# Fitting a minibinder to a HIT family protein

How does a helical protein grip a surface made largely of loops, where greasy side chains sit among histidines, acids and bases? Covering the nonpolar parts risks burying polar groups without a partner. That is the problem this site on a HIT family protein from Bacteroidia poses for a 94-residue minibinder.

Target sequence: MNHDCPFCSPLIEDHVFMETTEMLAVYNISPILPGHSMVIPRRHVESVNDLSENELDQLFRFARIVTKQLITFFKAEGFDWSLQESEAAGQSISHVHLHIIPRKAGDLEQPGDWHSRLQESKKELIDNPLRRKLSKKEISEIVSSLKTFIA

Starting binder: SRPLTRREAADRVVELARAGRKDEAVDVLYAYLRDEGDTAYSKDDLRRAIDKIFDELGSDEELVDAALDLEIYAGPLARALIAIIMAYLRARHQ

The predicted pose of the binder on its target:
Amino acid sequence: MNHDCPFCSPLIEDHVFMETTEMLAVYNISPILPGHSMVIPRRHVESVNDLSENELDQLFRFARIVTKQLITFFKAEGFDWSLQESEAAGQSISHVHLHIIPRKAGDLEQPGDWHSRLQESKKELIDNPLRRKLSKKEISEIVSSLKTFIA
Amino acid sequence: SRPLTRREAADRVVELARAGRKDEAVDVLYAYLRDEGDTAYSKDDLRRAIDKIFDELGSDEELVDAALDLEIYAGPLARALIAIIMAYLRARHQ
């Protein structure tokens, strides 16, 4: 277990709503929009280039399944997928993870505004009033609801 | 005297904060961020973050949740705070 990586902590399981042998679907504790989640390989791997061919295939196949569930559950109309690798791209946890952000018409002022909300580095990261952090109860309820929704 | 790595700065912040030397912990974090080119935060801003981590987050679950919350933010401060939280978790279990 990588003790420097939050995604490798056993406590990540409190946020997992879908999983396979190799992959986790994790609900974001501070979602930028309803349903904002991540797909993460269980193995601590820091670069997409270090995924096996099977892991790479499973990441995107699983992400498609997870995305379909999130779209149906949150009554979304579309989605964004986003993966940042390295500090130059804004990655803050060095462990491969693919963001899934369900979208509805009009959810942001401009359709592309999700990117700046995902990439915030301003003073407000300590006290950001525009981004709601879910309580432990709220995350537990959402995770439980998503688990029981799985077809 | 070379600049500290993120891991080294985080370990030093944790050591100082646990010893009750929070102003020095803030100085370490401030110097680290300056060396990384991030001067957007005052020492007062950094002190609020340090106080939250060491005074307000009481359980391993709260600490891990705080590190996960920081994932969405970009930049040296978010990465440093994640490293500080993970270093604190390690120190509590030694």
């Amino acid at each position: 277990m990588n003790h420097d990586c939050p995604f490798c902590s056993p406590l990540i399981e409190d946020h997992v709503f879908m999983e396979t042998t190799e992959m986790l679907a994790v609900y974001n504790i501070s979602p930028i929009l309803p349903g904002h989640s991540m797909v993460i390989p269980r193995r601590h791997v820091e670069s997409v280039n270090d995924l096996s061919e099977n892991e790479l295939d499973q990441l995107f196949r699983f992400a498609r399944i997870v995305t379909k569930q999130l779209i149906t559950f949150f009554k979304a109309e579309g989605f964004d997928w986003s993966l940042q690798e390295s500090e130059a791209a804004g990655q803050s946890i060095s462990h491969v993870h693919l963001h899934i952000i369900p979208r509805k018409a009009g959810d942001l002022e401009q359709p592309g505004d999700w990117h700046s909300r995902l990439q915030e580095s301003k003073k407000e990261l300590i006290d950001n009033p525009l981004r709601r952090k879910l309580s432990k109860k709220e995350i537990s309820e959402i995770v439980s609801s998503l688990k029981t929704f799985i077809a | 005297s070379r600049p500290l790595t993120r891991r080294e700065a985080a370990d030093r912040v944790v050591e100082l904060a646990r010893a009750g030397r929070k102003d020095e912990a803030v100085d370490v974090l401030y110097a680290y961020l300056r060396d990384e080119g991030d001067t957007a935060y005052s020492k007062d801003d950094l002190r609020r973050a340090i106080d939250k981590i060491f005074d307000e987050l009481g359980s391993d679950e709260e600490l891990v949740d705080a590190a996960l919350d920081l994932e969405i933010y970009a930049g040296p401060l978010a990465r440093a705070l994640i490293a500080i939280i993970m270093a604190y978790l390690r120190a509590r279990h030694q």

All structures and outcomes here are computed, with the effect of each change inferred from a modelled complex rather than measured. Each mutant makes one change to the binder and is compared with the running best, initially the starting design.

## 1. Briefly: E71F and binding?

Prediction: it impairs binding. The binder's E71, on helix 4, hydrogen-bonds to target H97 and H99. Phenylalanine extends its reach to target F7 and M38 but forms neither bond. These histidines seem to value a polar partner over extra nonpolar contact.

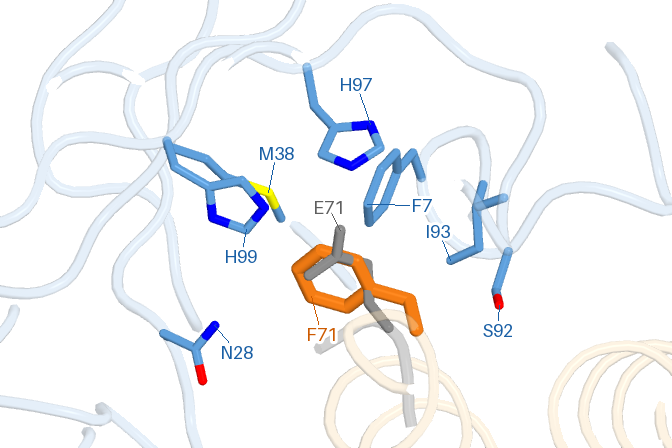
E71F beside target F7, M38, H97 and H99, with the old side chain gray, the new one orange and the target's residues blue. Dashes in these pictures mark polar contacts in a single prediction; a bond that most other predictions lack is treated as absent in the text.

## 2. If the running best acquires L68S, which way does binding move?

Prediction: sharply downward. L68, also on helix 4, nestles among target P6, F7, I12 and H15. With serine, the model cannot place the binder reliably. A small polar side chain probably leaves this largely hydrophobic patch unfilled.

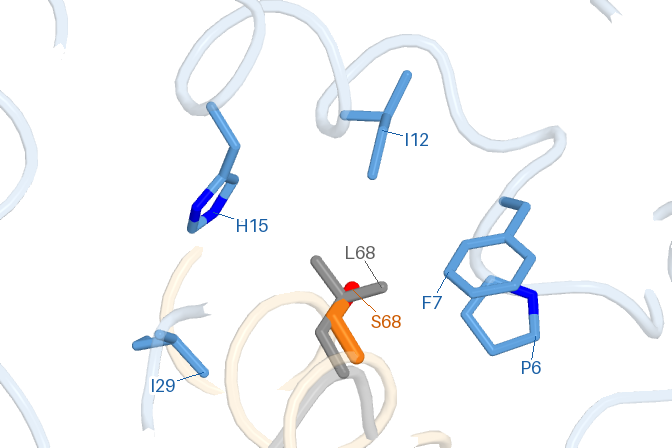
L68S, overlaid on the earlier design's pose, with target P6, F7, I12 and H15.

## 3. Is A74S beneficial for engaging the target?

Prediction: no, it is inconsequential. A74, in the loop after helix 4, touches target G90 and Q119 and shares a backbone hydrogen bond with target E120. Serine keeps only the G90 contact, while the binder's Y41 and L77 pick up target I126, perhaps compensating. Alanine stays.

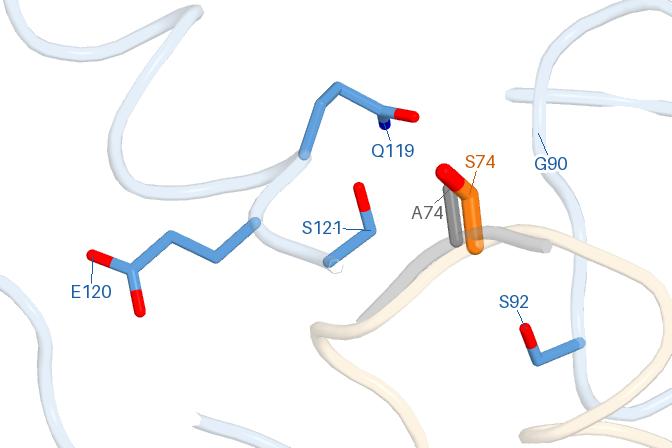
A74S near target G90, Q119 and E120.

## 4. Briefly: A78W and binding?

Prediction: it impairs binding badly. A78, on helix 5, only grazes target S92 and L125. Tryptophan hydrogen-bonds to target S121 and rests against L125 and I126, but the binder's Y41 loses target K122 and its L70 loses target L125. The bulky ring may displace the target loop it touches.

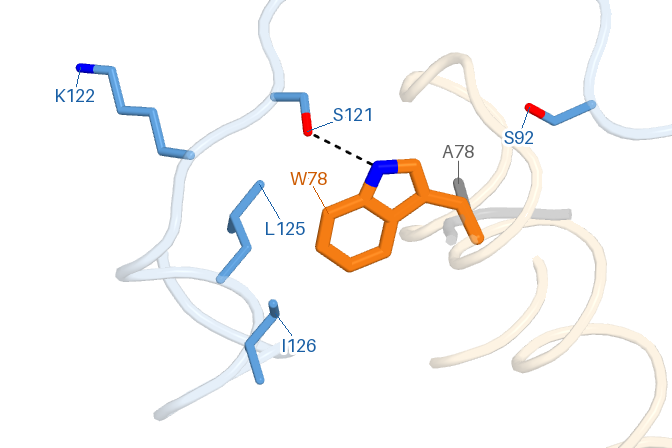
A78W with target S92, S121, K122, L125 and I126.

## 5. Suppose the running best gains M86V: where does binding go?

Prediction: steeply downward. M86, on helix 5, lies against target D4 and P6, and the valine mutant yields no dependable complex. Valine is shorter and branches next to the backbone, so it may both miss the target and sit poorly in the helix.

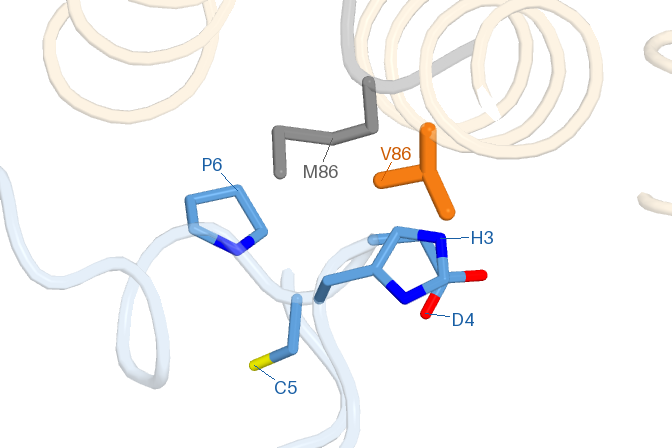
M86V beside target H3, D4, C5 and P6.

## 6. Can V64F be regarded as beneficial?

Prediction: yes, it helps binding. V64, on helix 4, touches target S9 and L11. Phenylalanine keeps both and adds P6 and I12, although the binder's A67 and L68 give up P6. The ring appears to cover this nonpolar patch more fully. V64F joins the running best.

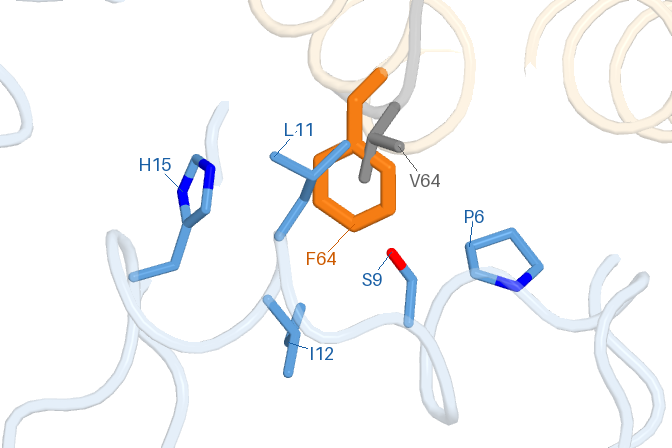
V64F among target P6, S9, L11 and I12.

## 7. Briefly: R6A and binding?

Prediction: it weakens binding. The binder's R6, on helix 1, forms a salt bridge with target E87, whereas alanine makes no lasting contact. The positive charge may be especially useful because the binder's own acidic E36 lies near that glutamate.

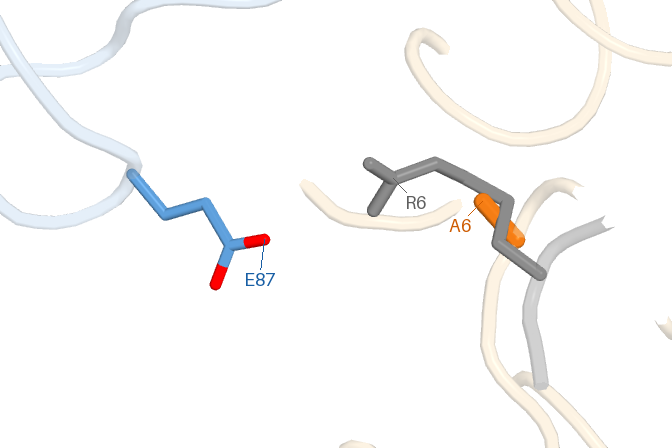
R6A opposite target E87.

## 8. With I72G in the running best, which way would binding move?

Prediction: upward. I72, at the end of helix 4, leans on target R131. Glycine merely brushes target L118, Q119, E120 and R131, so the contacts do not explain the gain. It might relieve crowding or ease the turn into the loop. I72G is carried forward alongside V64F.

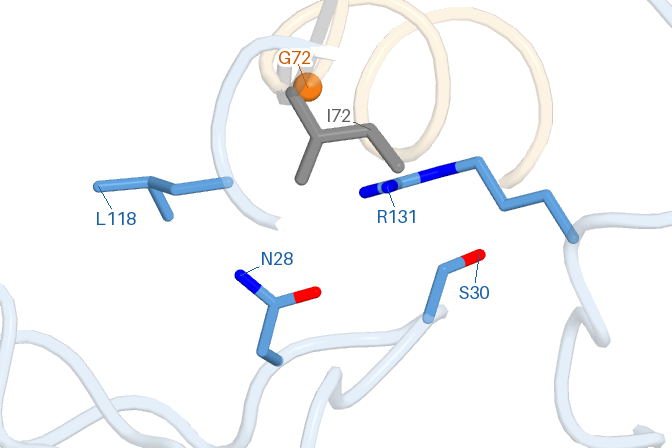
I72G near target L118 and R131.

## 9. Does A74V benefit engagement of the target?

Prediction: no, it makes little difference. In the running best, A74 touches only target G90. Valine adds target Q119 and S121 and restores the backbone bond to E120, to no evident advantage. As with serine, this loop position seems tolerant, and alanine remains.

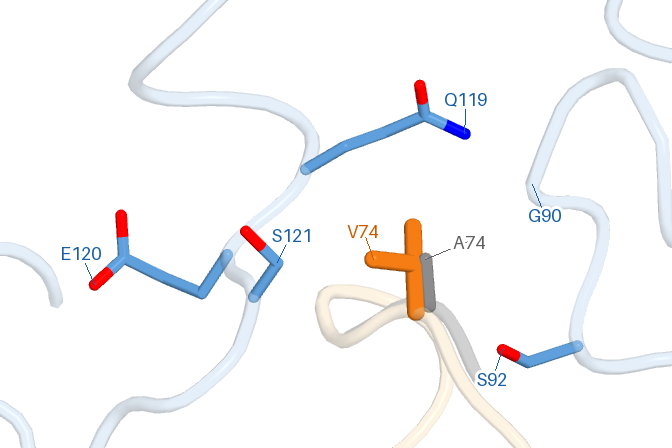
A74V with target G90, Q119, E120 and S121.

## 10. Briefly: R79Y and binding?

Prediction: it severely impairs binding. R79, on helix 5, lies along target E87 and S92 and pairs with E87's charge. Tyrosine touches both and gains a hydrogen bond to the backbone of target Q91, but the salt bridge disappears. A neutral bond is apparently a poor substitute.

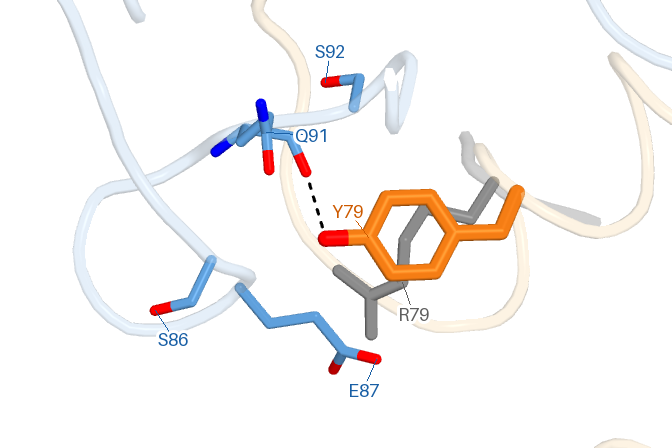
R79Y beside target E87, Q91 and S92.

## 11. If the running best takes on D65L, where does binding head?

Prediction: downward. D65, on helix 4, hydrogen-bonds to target H15 and touches I29. Leucine keeps only the I29 contact. A salt bridge forms between the binder's E61 and target K136, but it does not seem to repay the lost histidine bond.

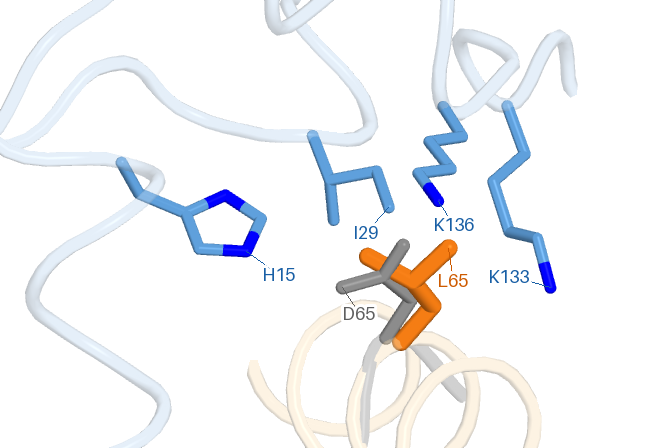
D65L with target H15, I29 and K136.

## 12. Can Y41F be counted as beneficial?

Prediction: no, binding is about the same. The binder's loop residue Y41 rests against target K123. Phenylalanine does too, and also reaches target I126. The hydroxyl looks dispensable, but with no clear gain, tyrosine is kept.

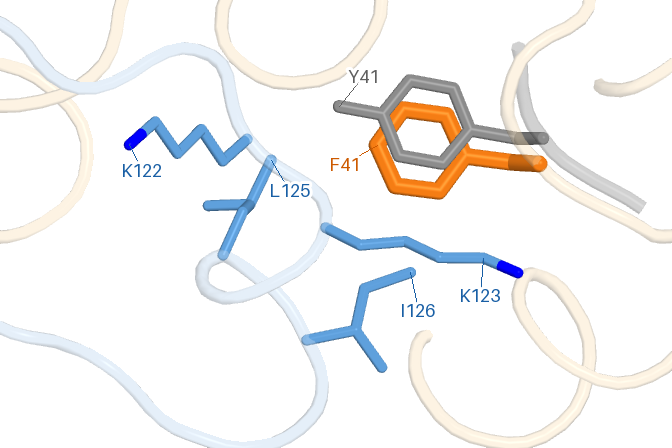
Y41F near target K123 and I126.

## 13. Briefly: L70S and binding?

Prediction: it impairs binding greatly. L70, on helix 4, meets target L125, while serine only skims target S92. More distant contacts fade too, including binder L68 with target I29. The leucine pairing may help seat the whole helix.

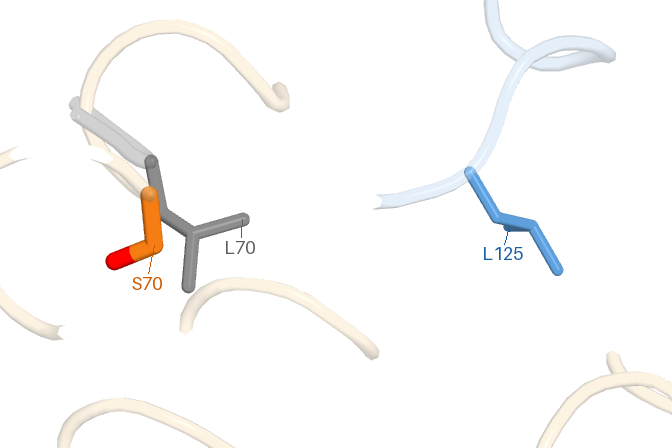
L70S opposite target L125.

## 14. Were the running best to acquire M86G, how would binding shift?

Prediction: downward. Glycine loses methionine's contact with target P6 and hardly reaches D4. The binder's R7 also loses its salt bridge to target D4, and its D65 the bond to target H15. Together with M86V, this suggests the position needs a long side chain, though the contacts do not show why valine fared worse on the earlier design.

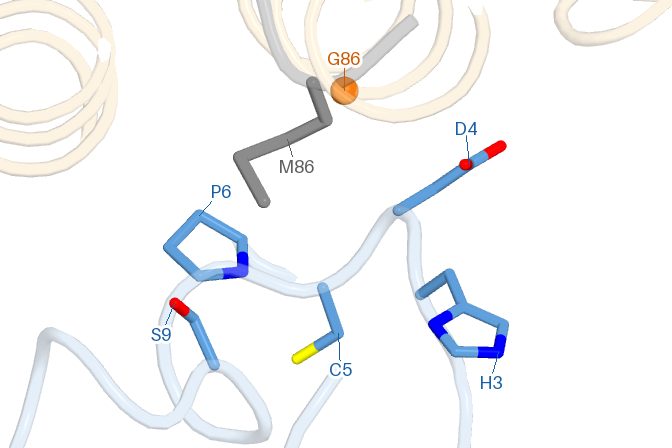
M86G beside target D4 and P6.

## 15. Is F64V beneficial for engaging the target?

Prediction: no, it is detrimental. Returning to valine gives up position 64's contacts with target P6 and I12, even though the binder's A67 and L68 regain P6. The ring's advantage evidently holds with G72 present.

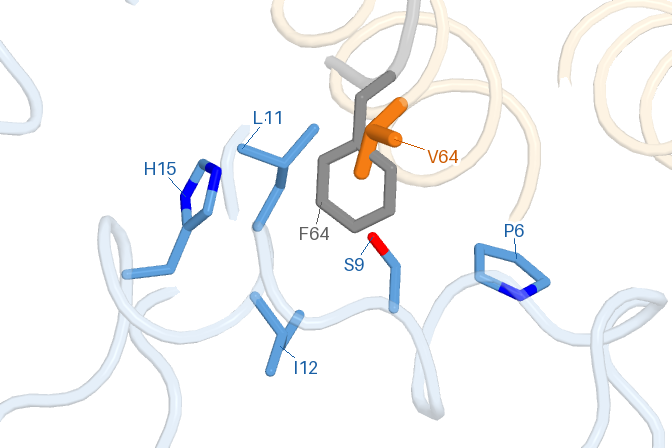
F64V among target P6, S9, L11 and I12.

## 16. Briefly: L81I and binding?

Prediction: it impairs binding. L81, on helix 5, is only loosely in touch with target L125 and I126, and isoleucine just grazes I126. Meanwhile, backbone bonding to target S92 shifts from the binder's Y73 to its L70 and G72. The altered branching may disturb the binder's shape, but the contacts give no clear cause.

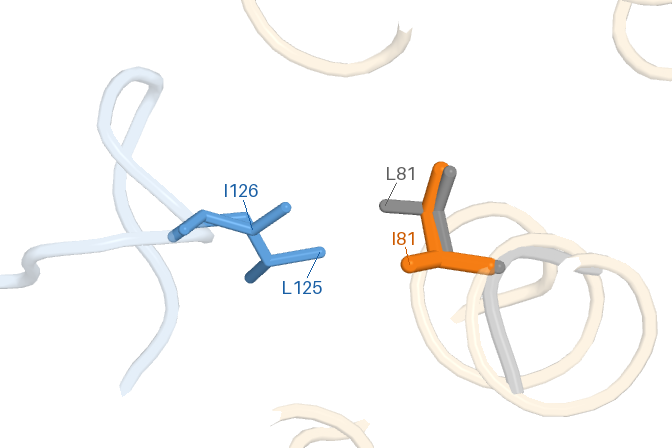
L81I near target L125 and I126.

## 17. If R79D enters the running best, which way does binding go?

Prediction: far downward. Aspartate replaces the salt bridge to target E87 with a like charge nearby, and loses the contact with target S92. Neutral tyrosine also fared badly, so the missing positive charge is the likely common cause, with repulsion an added burden here.

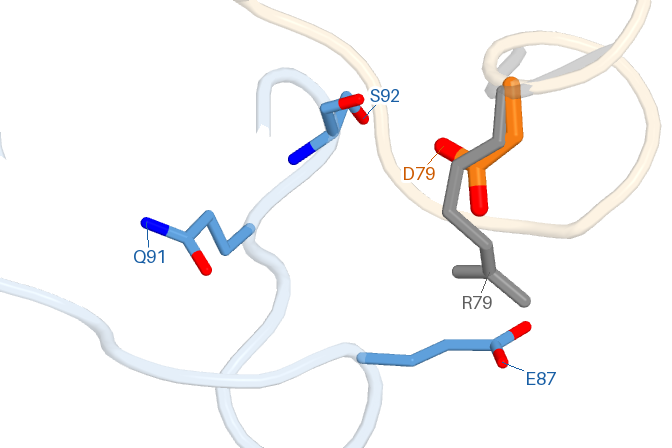
R79D with target E87, Q91 and S92.

## 18. Can F64N be regarded as beneficial?

Prediction: no, it hurts binding. Asparagine hydrogen-bonds to the backbone of target P6 and still touches P6 and L11, but gives up S9 and I12. Like valine, it probably covers too little of the patch, so phenylalanine stays.

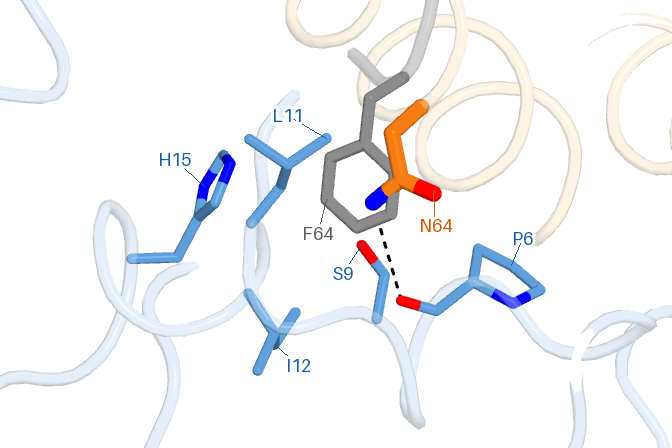
F64N among target P6, S9, L11 and I12.

## What this target wants from a binder

The best design overall carries V64F and I72G. Its modelled interface is confident, and it is predicted to bind far better than the starting design.

Final binder: SRPLTRREAADRVVELARAGRKDEAVDVLYAYLRDEGDTAYSKDDLRRAIDKIFDELGSDEELFDAALDLEGYAGPLARALIAIIMAYLRARHQ

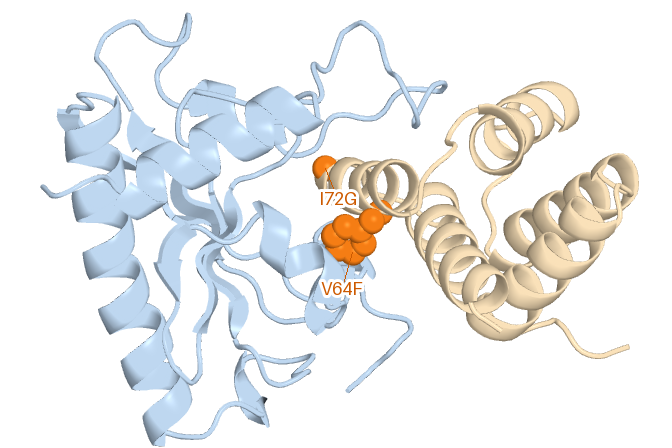
The final complex, with the target pale blue, the binder pale orange and the side chains that differ from the start as orange spheres.

The predictions favor an interface carried by binder helices 4 and 5, with substantial nonpolar side chains in specific places. F64 and L68 cover the patch around target I12, L70 meets target L125, and M86 reaches target D4 and P6. Shrinking any of these is expected to cost binding.

They also favor matched polar partners: binder E71 for target H97 and H99, binder D65 for target H15, and the positive charges of binder R6 and R79 for target E87. Trading these for uncharged side chains is best avoided, as is an acid at position 79.

Elsewhere on the binder, the models prefer glycine to isoleucine at 72, alanine to tryptophan at 78 and leucine to isoleucine at 81. Positions 41 and 74 tolerate the modest changes tried. Added bulk is predicted to pay off on the nonpolar patch facing position 64, but not where it costs existing hydrogen bonds or salt bridges.